# Side-chain substitutions in a minibinder for a helix-turn-helix domain

The target was a helix-turn-helix domain from Micromonospora.

Target sequence: MPDHELARLISERHSAGYSYADMAERGGEHLSKSYVYKLATTDQPAMPKPEQITALAAALELDEGVVMHAAQQSAGYHTYETETPDTKTRILIANVKKLNDEQLASVAALVEFHLRNLPE

Starting binder: SSLRELEYLVLQPAYQLISLVKKNPQVAKYITDEQIDARFAAMEKDIKGLDEEIFYYFNGGVPVEEGERERIKEQLLEEMYSKKAYLRELVAAA

Predicted structure:
């Protein structure tokens, strides 16, 4: 399996229950089912065209900026983007630090489950 | 690319979810039958939707005959349903 960010996004959505067929359907005419399969398995994909980025964002139900960034990283481009966690995320992090090892393992597993099963 | 890679790719969600539950039994109480059904329905749709172009790509650029494509799809569906049943047992036992 390829080790690049765009393939990781596709694999994570697929593992969470997004069929490749549904991805292609949401992506429309600029995103074929075979292209999605190829992106999931190609080691160094070329940078997708703008209309393909839009289609991938629709297919994955992700922001175009997230998909654009992932596609750039997969094609070998480097970009810098600063993200600050929102207040709810900061509170969650602080609360997680209060947990013992057993409690933390339980929370971590639940987070992994939700990340792999994101409905939207 | 290979047919073995394709077969693994389409079944990967089942393998990953089973692995997650086996390694972390405590998540089982948060996994509903509806979530399992939806996940496996998506896999079924993809297996049934494997077409000549996809098989061609994963068969090294050599066409795969229709009978063999149908045989592979049937085999994948049988494996998928076996994994679904196993997952339900793991979740129920946890």
């Amino acid at each position: 399996m390829p080790d690049h960010e765009l393939a990781r996004l596709i694999s994570e959505r697929h593992s969470a229950g997004y069929s490749y067929a549904d991805m292609a359907e949401r992506g429309g005419e600029h995103l074929s089912k075979s292209y999605v399969y190829k992106l999931a398995t190609t080691d160094q994909p070329a940078m997708p065209k703008p209309e393909q980025i839009t289609a991938l964002a629709a297919a994955l139900e992700l922001d175009e900026g997230v998909v654009m960034h992932a596609a750039q990283q997969s094609a070998g481009y480097h970009t810098y983007e600063t993200e600050t966690p929102d207040t709810k995320t900061r509170i969650l992090i602080a609360n997680v630090k209060k947990l013992n090892d057993e409690q933390l393992a339980s929370v971590a597993a639940l987070v992994e489950f939700h990340l792999r099963n994101l409905p939207e | 690319s290979s047919l073995r890679e394709l077969e693994y790719l389409v079944l990967q969600p089942a393998y990953q979810l089973i692995s997650l539950v086996k390694k972390n039994p405590q998540v089982a109480k948060y996994i509903t039958d509806e979530q399992i059904d939806a996940r496996f329905a998506a896999m079924e749709k993809d297996i049934k939707g494997l077409d000549e172009e996809i098989f061609y790509y994963f068969n090294g650029g050599v066409p795969v005959e229709e009978g063999e494509r149908e045989r592979i799809k049937e085999q994948l569906l049988e494996e998928m349903y076996s994994k679904k049943a196993y997952l339900r047992e793991l979740v129920a036992a946890a």

Binding was never measured; every structure and outcome here is a computed prediction.

## 1. V10N, D46I and E53Q

In the starting binder, V10 touched target Y37, D46 hydrogen-bonded to the backbone of target Y20 and A21, and E53 to target S34. The mutant was predicted to bind far worse and had no reliable pose. Isoleucine cannot make aspartate's side-chain hydrogen bonds, one possible cause among the three substitutions.

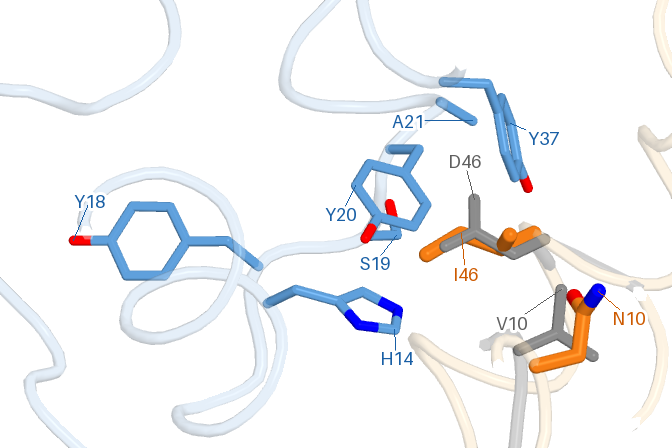
D46I and V10N overlaid on the earlier pose near target Y20, A21 and Y37, with old side chains gray, new ones orange and target residues blue. The close-ups each come from a single predicted structure, whose polar contacts are dashed; the discussion ignores those that don't recur across predictions.

## 2. I31Y, K45L and F58Q

Binder I31 had no stable contact, K45 formed salt bridges with target D22 and E25, and F58 lay against target Y37 and T41. The predicted loss was large, and the model could not place the binder confidently. Removing both a complementary charge and an aromatic ring may have contributed.

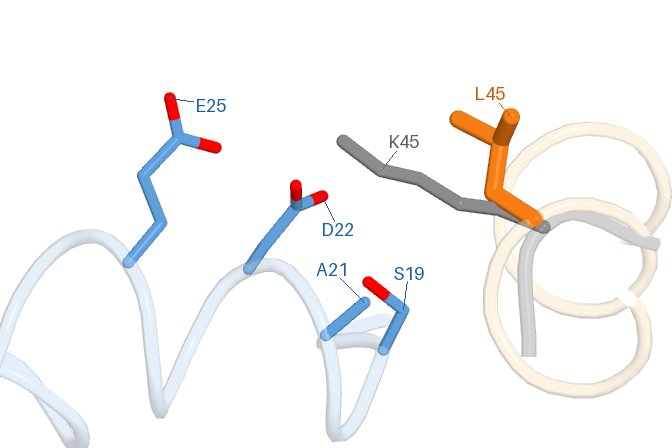
K45L overlaid on the earlier pose near target A21, D22 and E25.

## 3. A38K and G49D

In the binder's third helix, A38 made no lasting contact, while G49 hydrogen-bonded through its backbone to target K33. This mutant ranked higher and became the working design. D49 kept that bond, touched target A21 and added a salt bridge to K33. Charge pairing probably helped, although binder K38, which stayed off the target, was not tested separately.

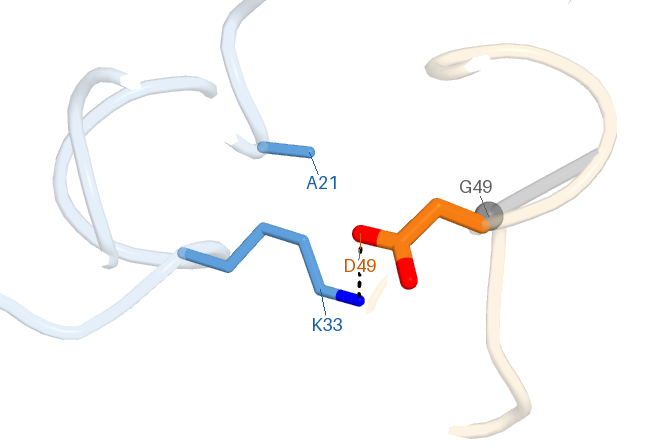
G49D beside target A21 and K33.

## 4. E5P and L6M

In the binder's first helix, E5 rested on target T41 and L6 on target Y37. The pair was predicted to be harmful. Neither replacement held a contact, perhaps because proline constrained the backbone and flexible methionine settled less readily on the ring.

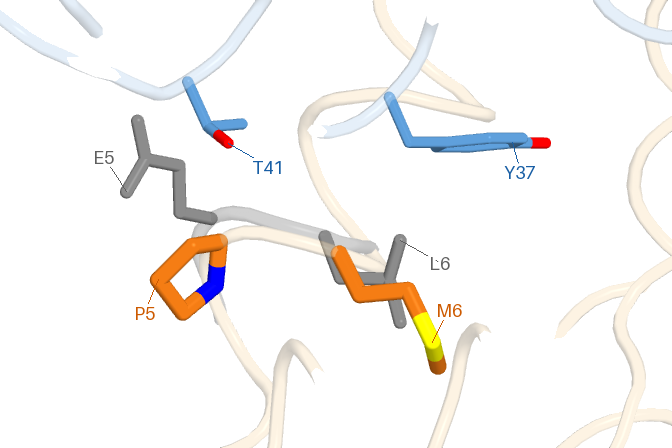
E5P and L6M near target Y37 and T41.

## 5. L17H and F58L

Binder L17 lay outside the interface, whereas F58 spanned target Y37 and T41. The mutant ranked lower. H17 remained outside, L58 reached only T41, and binder E5 and L6 lost their contacts. The aromatic ring may have supported this whole patch.

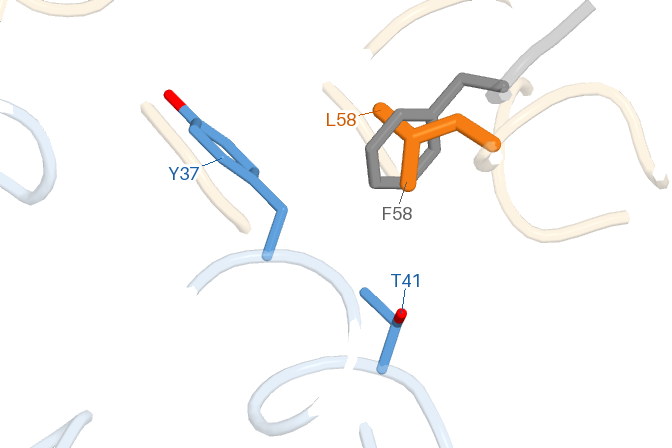
F58L beside target Y37 and T41.

## 6. V10L and Q35E

Binder V10 only grazed target H14 and Y37, and Q35 grazed target F113 and N117. The result was a predicted gain, and the mutant became the working design. L10 packed against Y37, plausibly through its longer reach, while E35 just brushed target A16. Their contributions could not be separated.

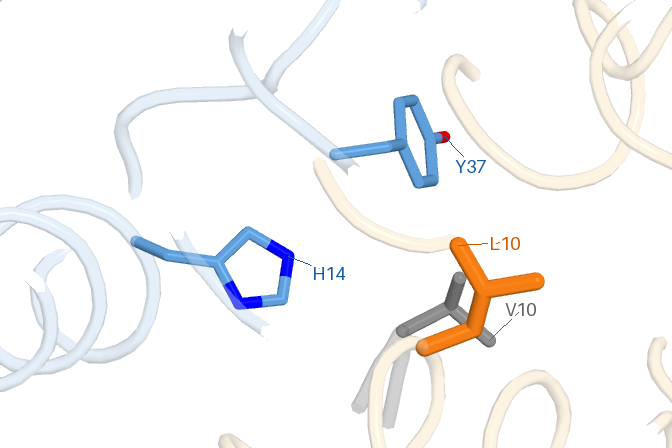
V10L beside target H14 and Y37.

## 7. L6E and E53D

Binder L6 touched target Y37, and E53 hydrogen-bonded to target S34. Predicted binding fell sharply, with no dependable pose. A charge may have been unwelcome against the tyrosine ring, or aspartate too short to replace glutamate.

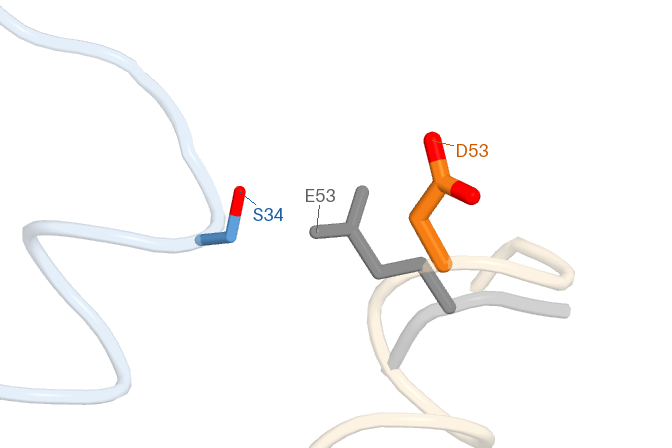
E53D near target S34.

## 8. L9M and E53K

Binder L9 sat among target M1, Y20, Y37 and T41, with E53 bonded to target S34. This mutant ranked far lower. M9 lost only M1, but K53 made no stable contact. Target K33 and K38 may have repelled the lysine. With the earlier glutamine and aspartate mutants, this suggested that both charge and length mattered at position 53, though none changed it alone.

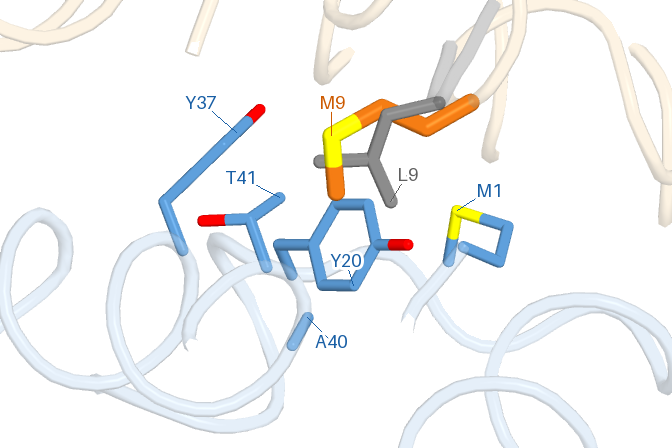
L9M among target M1, Y20, Y37, A40 and T41.

## 9. A42P and D51L

Binder A42 lay against target G17 and S19, and the loop residue D51 formed a salt bridge with target K33. A large predicted loss followed, leaving the pose uncertain. Proline could have disrupted the third helix, and leucine could not pair with the lysine's charge.

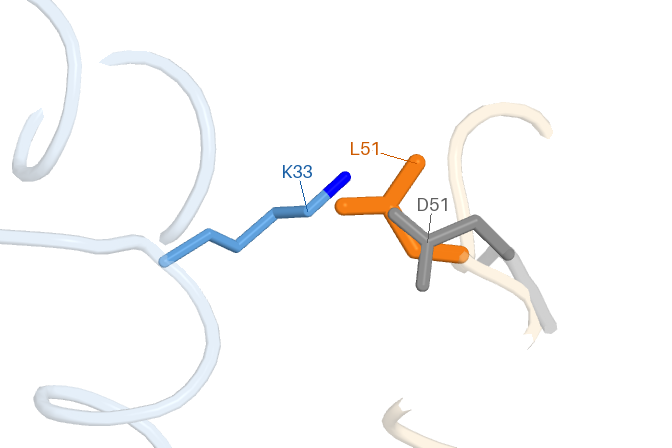
D51L overlaid on the earlier pose near target K33.

## 10. V27R and R39E

Binder V27 touched target L110, while R39 touched target A16 and hydrogen-bonded to the backbone of S15. The mutant was predicted to bind much worse and found no convincing pose. Glutamate cannot stand in for arginine as a hydrogen-bond donor, and R27 may have suited a hydrophobic neighbor poorly.

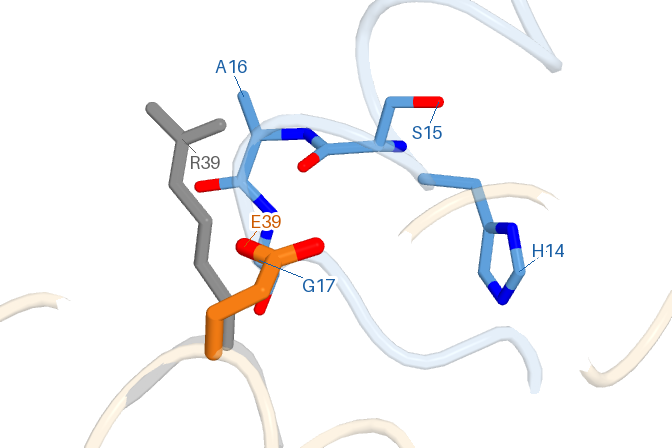
R39E overlaid on the earlier pose near target S15 and A16.

## 11. E5S, Y8I and P13D

Along the binder's first helix, E5 touched target T41, Y8 touched target M1, and P13 packed against target H14 and S15. Together the substitutions were predicted to be very harmful. S5 and I8 lost their contacts. D13 hydrogen-bonded to H14 and S15, but binder Q12 and Q16 lost bonds to target S11 and S15, so the new bonds may merely have displaced old ones.

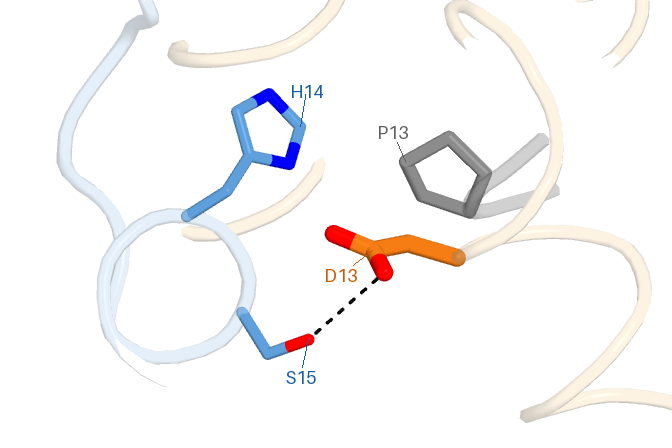
P13D beside target H14 and S15.

## 12. Y8E, L11F and Y57W

Binder Y8 touched target M1, L11 had no regular partner, and Y57 lay against target K38. The mutant was predicted to bind better and became the working design. W57 kept K38 and hydrogen-bonded to target T41, while E8 only skimmed M1 and F11 made no stable contact. Binder E53 gained a salt bridge to K38, though L10 lost target Y37. Tryptophan, with its broad ring and NH donor, was a plausible but unisolated cause.

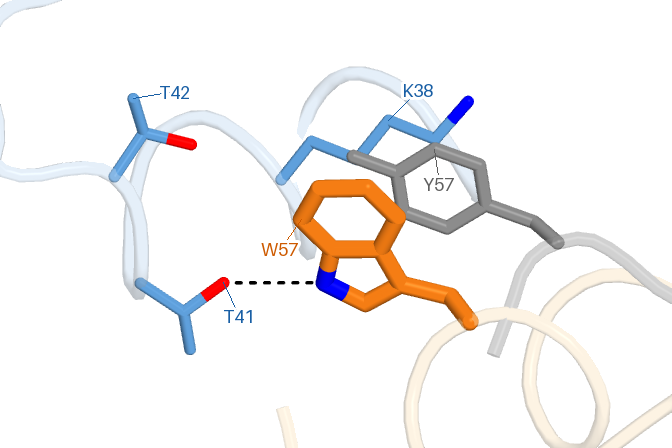
Y57W beside target K38, T41 and T42.

## 13. A85P and V91I

Both A85 and V91 sat in the binder's fifth helix without lasting target contacts. The mutant ranked much lower. The new residues also made none, yet the pose shifted, and binder Q12 lost its hydrogen bonds and E53 its salt bridge. Proline may have distorted the fold and so affected the interface indirectly.

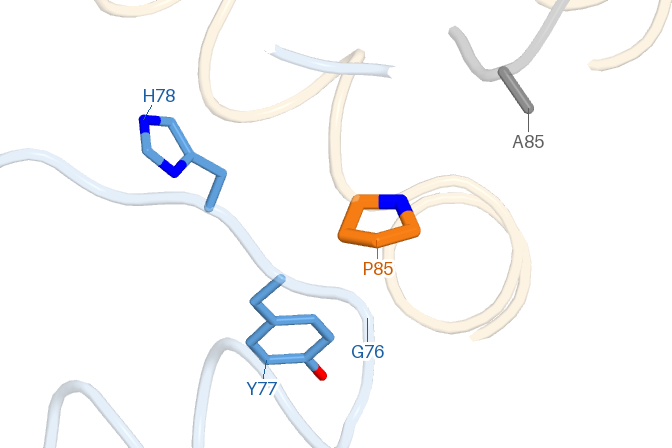
A85P, with the old binder overlaid on the new pose, near target G76, Y77 and H78.

## 14. L3F and L9I

Binder L3 was off the interface, while L9 touched target M1, Y20, Y37 and A40. The outcome was a predicted loss. F3 stayed off the interface, and I9 traded Y37 and A40 for T41 and a backbone hydrogen bond to target H14. Branching nearer the backbone may have fitted this site less well.

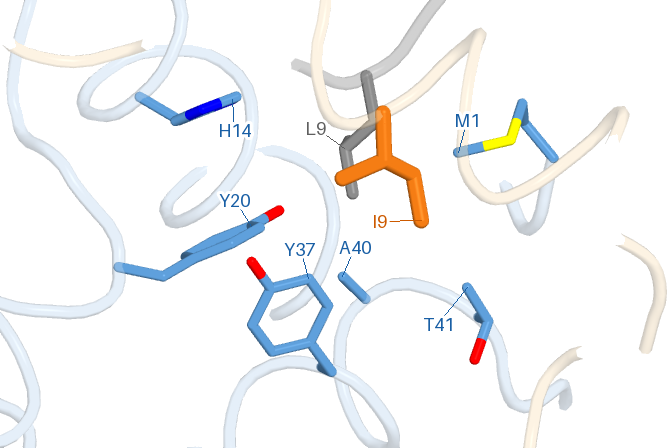
L9I among target M1, H14, Y20, Y37, A40 and T41.

## 15. Q12S, Q16E and Y30M

Binder Q12 hydrogen-bonded to target S11 and H14, Q16 touched target S15, and Y30 had no consistent contact. Predicted binding was far worse. S12 bonded to H14 and S15 instead, E16 kept its contact, and M30 gained none. These small differences did not explain so large a loss.

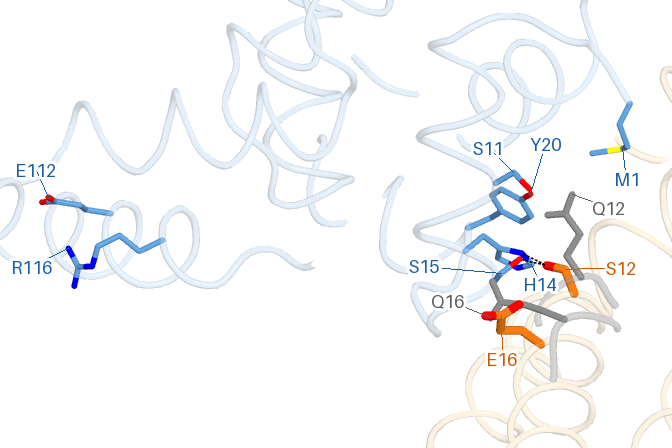
Q12S and Q16E near target S11, H14 and S15.

## 16. Q12S and Y30W

Binder Q12, bonded to target S11 and H14, was again replaced, along with the unengaged Y30. This mutant also ranked far lower. S12 again exchanged S11 for S15, while W30 reached target E102, Q103 and S106. Serine may have been too short, but both mutants also removed Y30, so the cause remained open.

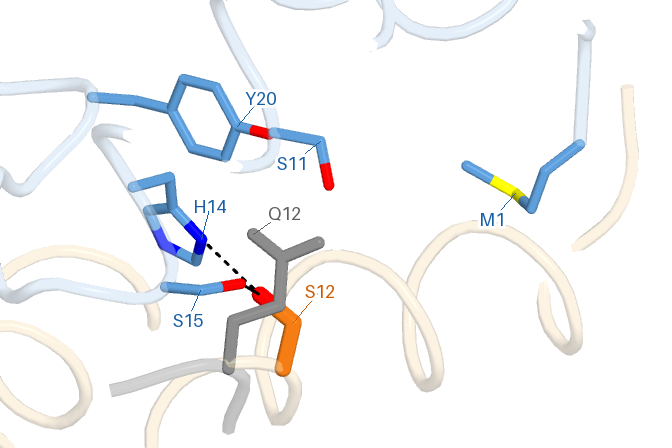
Q12S near target S11, H14 and S15.

## 17. E5D and L9I

Binder E5 touched target T41, and L9 touched target M1, Y20, Y37 and A40. The substitutions were predicted to be harmful. D5 lost T41, as proline and serine had, suggesting a need for length. I9 packed on Y37 and T41 and bonded through its backbone to target H14, but lost M1, Y20 and A40, again hinting at a poorer fit than leucine.

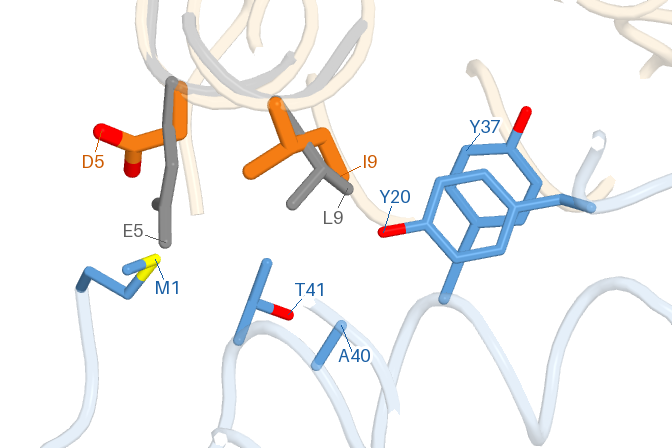
L9I and E5D near target M1, Y20, Y37, A40 and T41.

## What the predictions favor

The best design was mutant 12, carrying Y8E, V10L, L11F, Q35E, A38K, G49D and Y57W. It ranked far above the start, with a confidently predicted interface.

Final binder: SSLRELEELLFQPAYQLISLVKKNPQVAKYITDEEIDKRFAAMEKDIKDLDEEIFYWFNGGVPVEEGERERIKEQLLEEMYSKKAYLRELVAAA

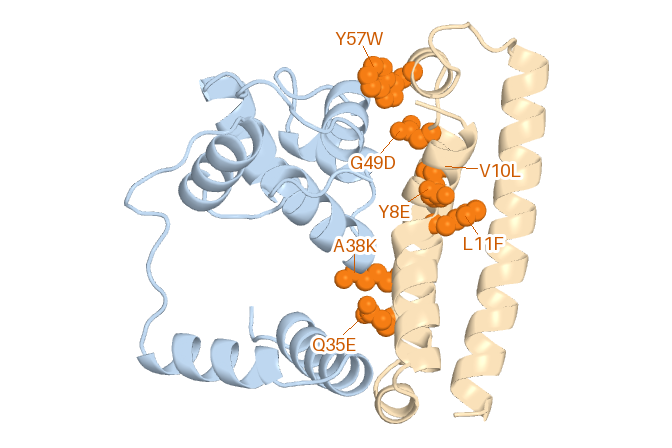
The final complex, with the target pale blue, the binder pale orange and substituted side chains as orange spheres.

Because substitutions always came in groups, each preference is an inference. Around target Y20, Y37 and T41, the predictions favored hydrophobic packing from binder L6, L9, I54 and F58, with a long E5 alongside and W57 reaching target K38 and T41.

Charges were best matched: acidic binder D49, D51 and E53 faced target K33 and K38, and binder K45 faced target D22. Binder R39 and D46 supplied hydrogen bonds to the target backbone at S15, Y20 and A21. Binder Q12 bonded to target S11 and H14, with compact P13 and A42 packing nearby.

The predictions argued against removing or reversing these charges, shortening binder positions 5, 12 or 53, swapping the leucines at 6 and 9 or the ring at 58, and adding prolines to helices, even away from the interface.